# Antibody variants against a helical face of HypA

A helix that mixes charged, amide and aliphatic side chains poses a double problem: a binder must cover the nonpolar surface while finding partners for the polar groups it takes out of water. The site here is such a helix, with its neighboring loops, on the hydrogenase maturation factor HypA from Chloroflexota. The binder is an antibody Fv.

Target: MHELSVTESLLEIALRHAQQAGATRVTALHLVIGQLSSIVDDSVQFYWDFVSKDTIAEGARLHFRRIPTELACQACGERYAPDGENLACPKCKGTRVRVAAGDEFRLDSIDVEPDAPPEEQDAEERPRR

Starting Fv: VH: EVQLVESGGGLVQPGGSLRLSCAASGFTFSILLMNWVRQAPGKGLEWVSWILGSGSEIYYADSVKGRFTISRDNAKNSLSLQMNSLRDEDTAVYYCARDNTRLKGGSMDVWGQGTTVTVSS VL: DIQMTQSPSSVSASVGDRVTITCRASQGIYSVLAWYQQKPGKAPKFLIYAASTLHSGVPSRFSGSGSGTDFTLTISSLQPEDFATYYCLQNRSDPYTFGGGTKVEIK

A model of the two together, with the target as the first chain:
């Protein structure tokens, strides 16, 4: 997974959501990242500083919430955390397993500074961060 | 010089298919949202679809959803619109347009010259 | 969907006149509104974004104003080359929607 291209995609999504919210600035992004993701938090923050330059998201702080790895045995259905590099099911010893959690990468929310308040008829779209 | 050039327009029967292309040059294509906009003869502008620079998000107008597929190839600086199950009301000039999403309140700032699609029985 | 109601549908004016075109959004769109000029047989030309910011190279006789739901495009002194159809566009919400257009004719 390429952290630069992932970071560029995050910026694009954030800027689009900021436009929908009427924002003048994006101050933070709240990300969900699985433990199995090859993406490193500090690398994303580093690339963010380069890719966001001259946009309303320049200098936004990234907040990461990590999702632990969970596997599911395809033989018996047991869900478990891996034991180091041993991926076998602890119940049935089966080796056919799938990732049930821990490979996520998504933008959960953004924090913004608003432009002008929307007209009265838009009140139901509030609040946004 | 920033340029967008559409191609692939033509005559097609109702129910037919057509693939439009848009060649981009003079800017970093992969980081900008791209749009298709159409204009039926003698009518106003109608937005059709957009796709993020990464290709990770796409939106369609209800009038084309399920029939049209927008795509991009960032290695070739190319935007495409696959149009299936074409109808008479799809007759229009089709424009590609880049959206400058990096500017606050930015919008479609560069347009191609358009390519004409005619759907007739 | 946000409807954009543009008025008038056409206007006929003399060179030097002040022309005002309005767009009303059915819901608030903040200032996420653009104006386009289109001449017959040509692609739309980008004039104004963010309701009031002139695009590079656009003559200063063009100006935009408004926020929320009510927006205007003003041509302070109409020139012969301003004969065209003008469209507003909201791109705050999906789907993007255009106004119906205003045809400006020079006497």
């Amino acid at each position: 997974m390429h952290e630069l291209s992932v970071t560029e995609s995050l910026l694009e999504i954030a800027l689009r959501h900021a436009q929908q919210a009427g924002a003048t600035r994006v101050t933070a992004l709240h990300l969900v990242i699985g433990q199995l993701s090859s993406i490193v938090d500090d690398s994303v923050q580093f690339y963010w500083d380069f890719v966001s330059k001259d946009t309303i998201a320049e200098g936004a702080r990234l907040h990461f919430r990590r999702i632990p790895t969970e596997l599911a045995c395809q033989a018996c259905g047991e869900r478990y955390a891996p034991d180091g590099e041993n991926l076998a099911c602890p119940k049935c010893k089966g080796t056919r397993v799938r990732v049930a959690a821990g490979d996520e990468f998504r933008l959960d929310s953004i924090d913004v500074e608003p432009d002008a308040p929307p007209e009265e008829q838009d009140a139901e779209e509030r609040p946004r961060r | 010089e920033v340029q967008l050039v559409e191609s692939g327009g033509g005559l097609v029967q109702p129910g037919g298919s057509l693939r439009l292309s848009c060649a981009a040059s003079g800017f970093t294509f992969s980081i900008l949202l791209m749009n298709w906009v159409r204009q039926a003869p003698g009518k106003g502008l109608e937005w059709v679809s957009w796709i993020l620079g990464s290709g990770s998000e796409i939106y369609y107008a209800d009038s084309v959803k399920g029939r049209f597929t927008i795509s991009r190839d960032n290695a070739k600086n190319s935007l495409s619109l696959q149009m299936n199950s074409l109808r008479d009301e799809d007759t229009a000039v089709y424009y590609c347009a880049r959206d400058n999403t990096r500017l606050k309140g930015g919008s479609m700032d560069v347009w191609g010259q358009g390519t004409t699609v005619t759907v007739s029985s | 969907d946000i409807q954009m109601t543009q008025s008038p549908s056409s206007v006929s004016a003399s060179v030097g006149d002040r022309v005002t075109i309005t767009c009303r959004a059915s819901q608030g769109i903040y200032s996420v509104l653009a104006w386009y000029q289109q001449k017959p047989g040509k692609a739309p030309k980008f004039l104004i974004y963010a309701a009031s910011t002139l695009h590079s190279g656009v003559p200063s006789r063009f100006s935009g104003s408004g926020s929320g739901t009510d927006f205007t495009l003003t041509i302070s002194s109409l020139q012969p080359e301003d004969f065209a159809t003008y469209y507003c566009l909201q791109n705050r919400s999906d789907p993007y929607t255009f106004g119906g257009g205003t045809k400006v004719e020079i006497k």

All structures and outcomes are computed, and no experiment has confirmed them. Binder residues are marked heavy or light and numbered sequentially along each chain; unmarked residues belong to HypA. Each variant is compared with the template, the best design so far.

At the start, the first two heavy-chain loops meet E8, S9, E12 and R16, while the third reaches toward V51, T55 and I56. The light chain engages R16 and the end of the helix around Q19 and Q20.

## 1. Heavy T101→L

Heavy T101→L, in CDR-H3, increases predicted affinity and becomes the template. Threonine only grazes L15, whereas leucine rests against R16. The longer nonpolar side chain probably suits the methylene stretch of that arginine.

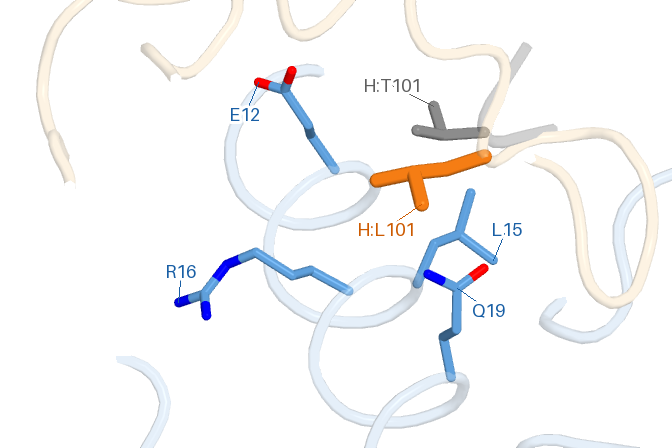
Heavy T101→L, with the old side chain gray, the new one orange, and target E12, L15, R16 and Q19 blue. Each close-up shows one of several predicted models, with close polar atoms joined by dashes; some don't hold up in repeat predictions, and the text doesn't count them.

## 2. Heavy G53→M

The calculation strongly disfavors heavy G53→M, in CDR-H2. Glycine hydrogen-bonds to E12 through its backbone, but the methionine variant cannot be placed reliably on HypA. Such a close backbone approach may leave no room for a large side chain. Glycine stays.

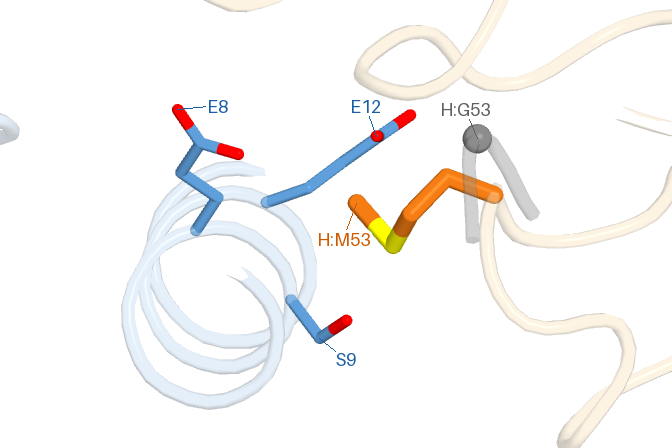
Heavy G53→M beside target E8, S9 and E12.

## 3. Heavy L32→I

With heavy L32→I, in CDR-H1, predicted affinity is essentially unchanged. Both isomers merely brush E12, and a new contact between light Y30 and D115 brings no evident benefit. The template keeps leucine.

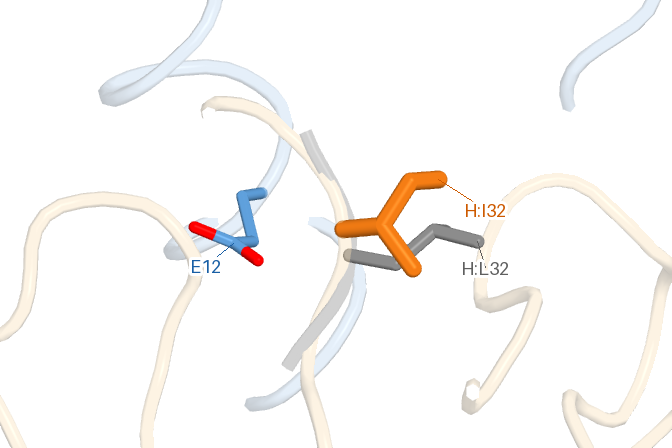
Heavy L32→I near target E12.

## 4. Heavy L101→Y and light Y30→V

Together, heavy L101→Y and light Y30→V sharply decrease predicted affinity, and neither is kept. In the template, the leucine lies against R16 and the CDR-L1 tyrosine covers A21 and G22. The variant yields no trustworthy bound arrangement, so contacts cannot apportion the loss between the substitutions.

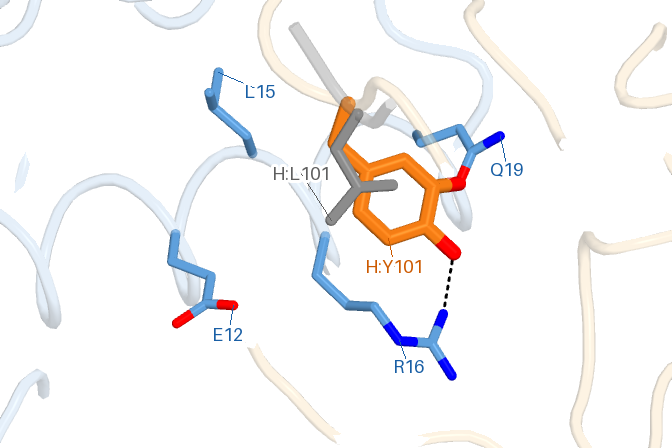
Heavy L101→Y with target E12, L15, R16 and Q19.

## 5. Heavy L52→F

Heavy L52→F, in CDR-H2, is favored by the calculation and carried forward. Leucine meets only E12; phenylalanine spans E12, I13 and R16. The backbone of light N91 gains a hydrogen bond to R16, while heavy W50 loses its contact there. Broader coverage of the helix plausibly contributes, though it need not be the only way to improve on leucine.

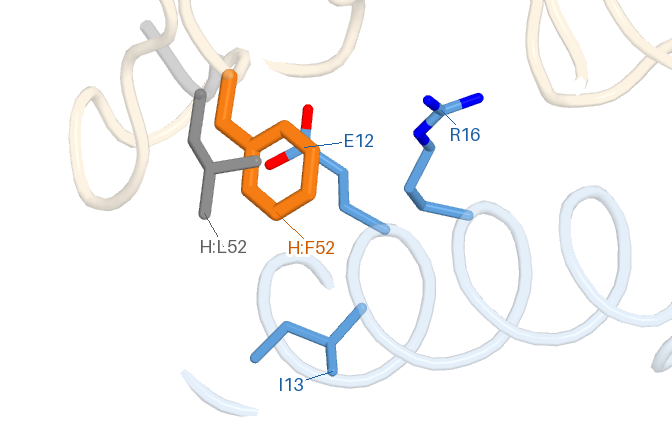
Heavy L52→F beside target E12, I13 and R16.

## 6. Heavy L101→Y

On its own, heavy L101→Y decreases predicted affinity. Leucine now contacts L15 and R16, whereas tyrosine contacts E12 and L15 and the Fv shifts on the target. The ring may be too bulky to fit without moving the binder, and leucine is retained. This substitution could explain part of the loss in variant 4, although the templates differ.

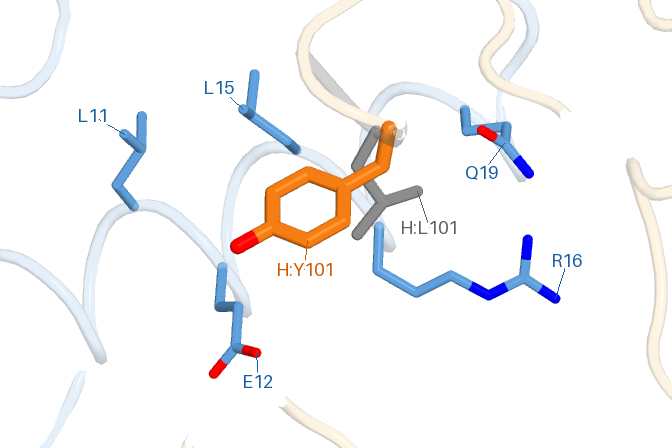
Heavy L101→Y among target L11, E12, L15, R16 and Q19.

## 7. Heavy L32→F and heavy G105→Y

Combining heavy L32→F with heavy G105→Y increases predicted affinity, and both enter the template. The phenylalanine, like the leucine it replaces, hardly reaches E12. In CDR-H3, glycine only skims Q19, but tyrosine lies across Q19, G22 and A23. Its backbone hydrogen-bonds to Q19, and its hydroxyl to the backbone of G22 and A23.

Meanwhile, R16 gains a bond to the light R92 backbone and loses contact with heavy L101. The tyrosine looks the likelier contributor, since a helix end exposes backbone groups to new partners, but neither substitution is tested alone here.

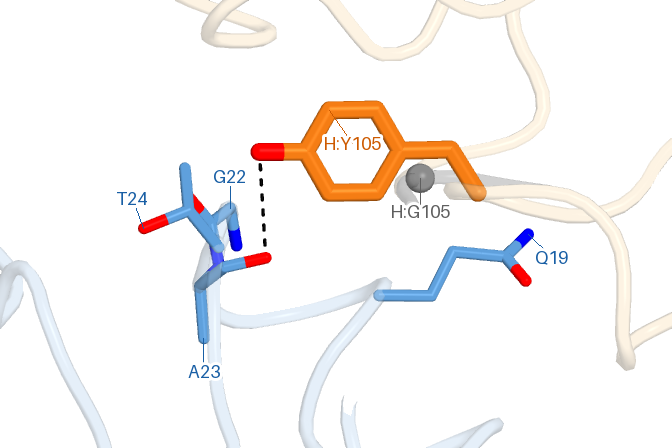
Heavy G105→Y with target Q19, G22, A23 and T24.

## 8. Heavy F52→N

Heavy F52→N makes little difference to the calculation, so phenylalanine remains. Asparagine gives up I13 and R16 but stays against E12 and hydrogen-bonds to it. Light N91, R92 and Y96 lose contacts with R16, while heavy L33 settles against E12 and heavy L101 against R16. A polar bond and neighboring packing apparently compensate for the missing ring.

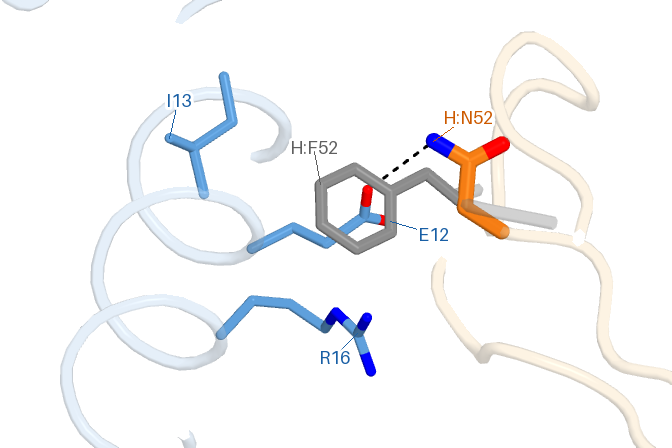
Heavy F52→N near target E12, I13 and R16.

## 9. Heavy F52→M and light D94→E

Pairing heavy F52→M with light D94→E leaves predicted affinity about level, and the template stands. Methionine covers E12, I13 and R16 as phenylalanine does. In CDR-L3, glutamate preserves the salt bridge to R16 and adds a hydrogen bond to Q20, while the heavy L33 backbone bonds to E12. Both substitutions conserve the local chemistry, which may explain why the pair is tolerated.

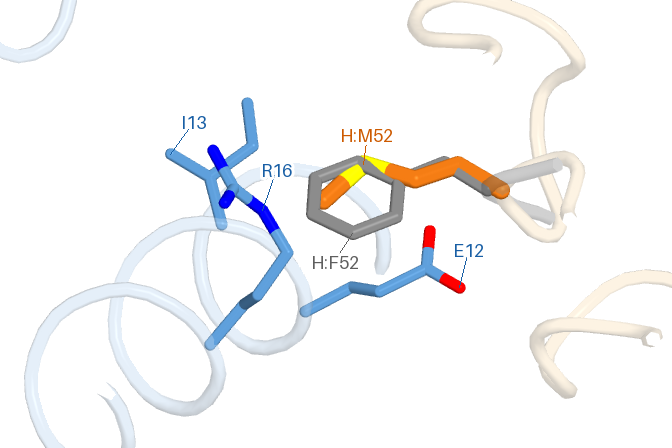
Heavy F52→M alongside target E12, I13 and R16.

## 10. Heavy Y105→N

Heavy Y105→N is neither favored nor disfavored by the calculation, and is not adopted. Asparagine retains only a glancing contact with Q19, losing the tyrosine's bonds and packing. The Fv shifts: Q19 bonds to the backbone of heavy G106 instead of light N91, light D94 bonds to Q20, and heavy L101 regains R16 as light R92 and Y96 release it. The tyrosine's contacts thus seem replaceable, a caution against crediting them for variant 7.

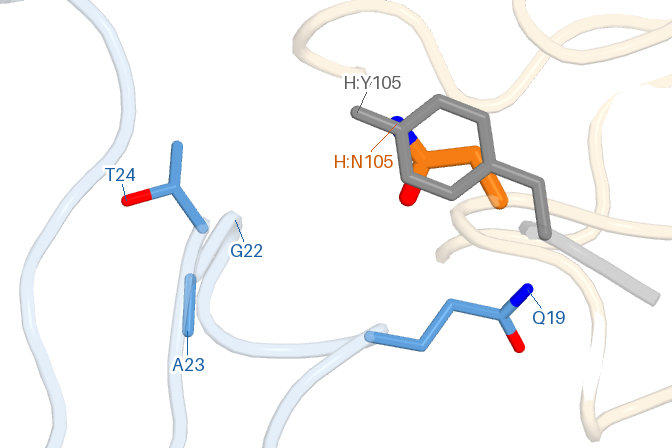
Heavy Y105→N beside target Q19, G22, A23 and T24.

## 11. Heavy L33→F

Heavy L33→F, in CDR-H1, lowers predicted affinity and is dropped. Leucine sits at the fringe of E12, and phenylalanine makes only marginal contact with E12 and R16. Backbone hydrogen bonds disappear from heavy Y105 to Q19 and from light N91 and R92 to R16. The added bulk may unsettle the interface without supplying useful packing in return.

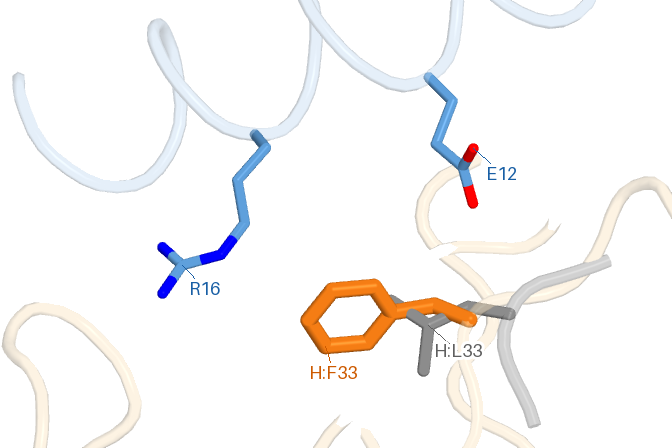
Heavy L33→F near target E12 and R16.

## 12. Heavy R102→P and heavy Y105→M

Heavy R102→P with heavy Y105→M is strongly disfavored by the calculation, leaving the template unchanged. Arginine bonds to the V51 backbone and rests on T55; proline instead makes a backbone-to-backbone bond with I56. Methionine loses the tyrosine's hydrogen bonds but touches L15, A18, Q19, A23, T24 and I56. The Fv moves, gaining bonds to E12 and Q19 but losing packing on E8, E12 and G22.

Proline may distort CDR-H3 as well as removing the arginine's reach, though the substitutions cannot be separated. A wider spread of contacts at one residue need not improve the whole interface.

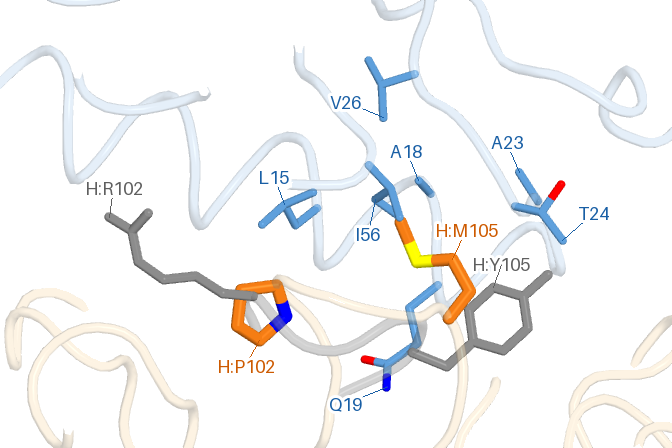
Heavy R102→P and heavy Y105→M with target L15, A18, Q19, A23, T24, V26 and I56.

## 13. Heavy F52→Y and light D94→Y

When heavy F52→Y accompanies light D94→Y, predicted affinity falls steeply, and neither is retained. The heavy-chain tyrosine keeps E12 and R16 but loses I13. The light-chain tyrosine lies against R16 with no salt bridge. Light N91, R92 and Y96 also lose their R16 contacts, although light Y96 gains a bond to Q19.

Variant 8 tolerates those same secondary losses, which points to the missing negative charge as the likely cause. A cost from the new hydroxyl at heavy 52 remains possible.

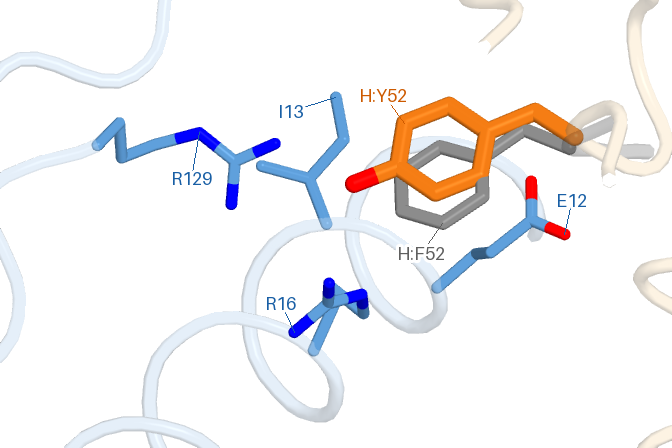
Heavy F52→Y with target E12, I13, R16 and R129.

## 14. Heavy Y105→L

After heavy Y105→L, predicted affinity holds roughly steady, and tyrosine stays. Leucine covers Q19 and G22 without the tyrosine's hydrogen bonds. As with asparagine, the heavy G106 backbone takes up Q19 while light N91 lets go, and heavy L101 returns to R16. Q19 appears able to switch backbone partners at little cost.

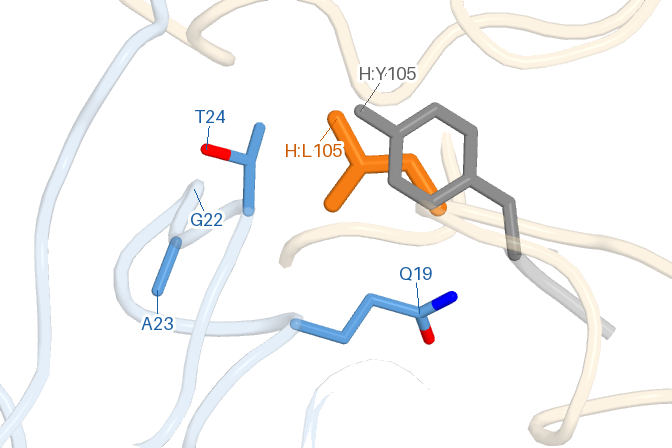
Heavy Y105→L near target Q19, G22, A23 and T24.

## 15. Heavy R102→I

Heavy R102→I is disfavored by the calculation, so arginine is kept. Isoleucine scarcely reaches D54 and T55, and its side chain cannot bond to the V51 backbone. A new bond from the heavy S54 backbone to E12 does not make up the difference. Along with variant 12, this suggests that the position benefits from a long hydrogen-bond donor.

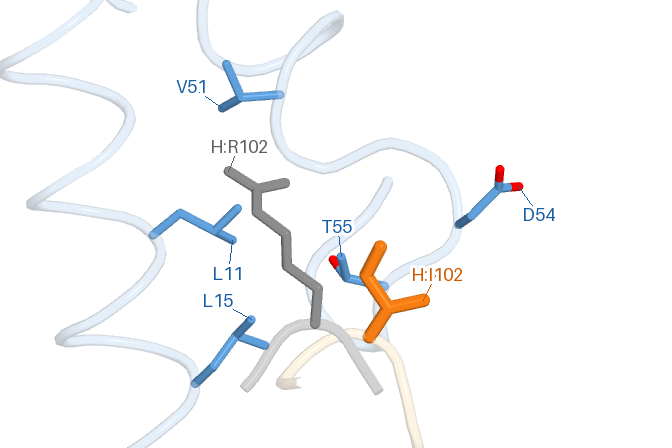
Heavy R102→I among target L11, L15, V51, D54 and T55.

## The resulting design

The best design is variant 7, which carries heavy L32→F, L52→F, T101→L and G105→Y. Its predicted affinity is far above that of the start, and its interface is modelled with moderate confidence.

Final Fv: VH: EVQLVESGGGLVQPGGSLRLSCAASGFTFSIFLMNWVRQAPGKGLEWVSWIFGSGSEIYYADSVKGRFTISRDNAKNSLSLQMNSLRDEDTAVYYCARDNLRLKYGSMDVWGQGTTVTVSS VL: DIQMTQSPSSVSASVGDRVTITCRASQGIYSVLAWYQQKPGKAPKFLIYAASTLHSGVPSRFSGSGSGTDFTLTISSLQPEDFATYYCLQNRSDPYTFGGGTKVEIK

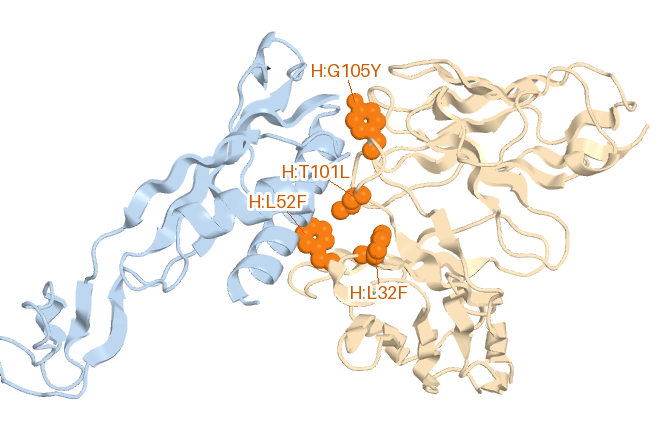
The whole final complex, with HypA pale blue, the Fv pale orange, and side chains that differ from the start as orange spheres.

## What HypA wants from a binder

The predictions favor covering the helix from E12 to Q19 while giving its polar groups partners. That means leucine at heavy 101, an acidic residue at light 94 facing R16, and glycine at heavy 53 with its backbone toward E12. Beside the helix, they favor arginine at heavy 102, reaching the V51 backbone.

There is more latitude at heavy 52, where phenylalanine outranks leucine but is matched by asparagine, and by methionine paired with light E94. With heavy F32 present, tyrosine, leucine and asparagine fare alike at heavy 105, and a CDR-H3 backbone group bonds to Q19 in each case.

The calculations argue against methionine at heavy 53, phenylalanine at heavy 33, tyrosine at heavy 101 and isoleucine at heavy 102. On the less direct evidence of paired substitutions, they also discourage proline at heavy 102 and giving up the salt bridge to R16.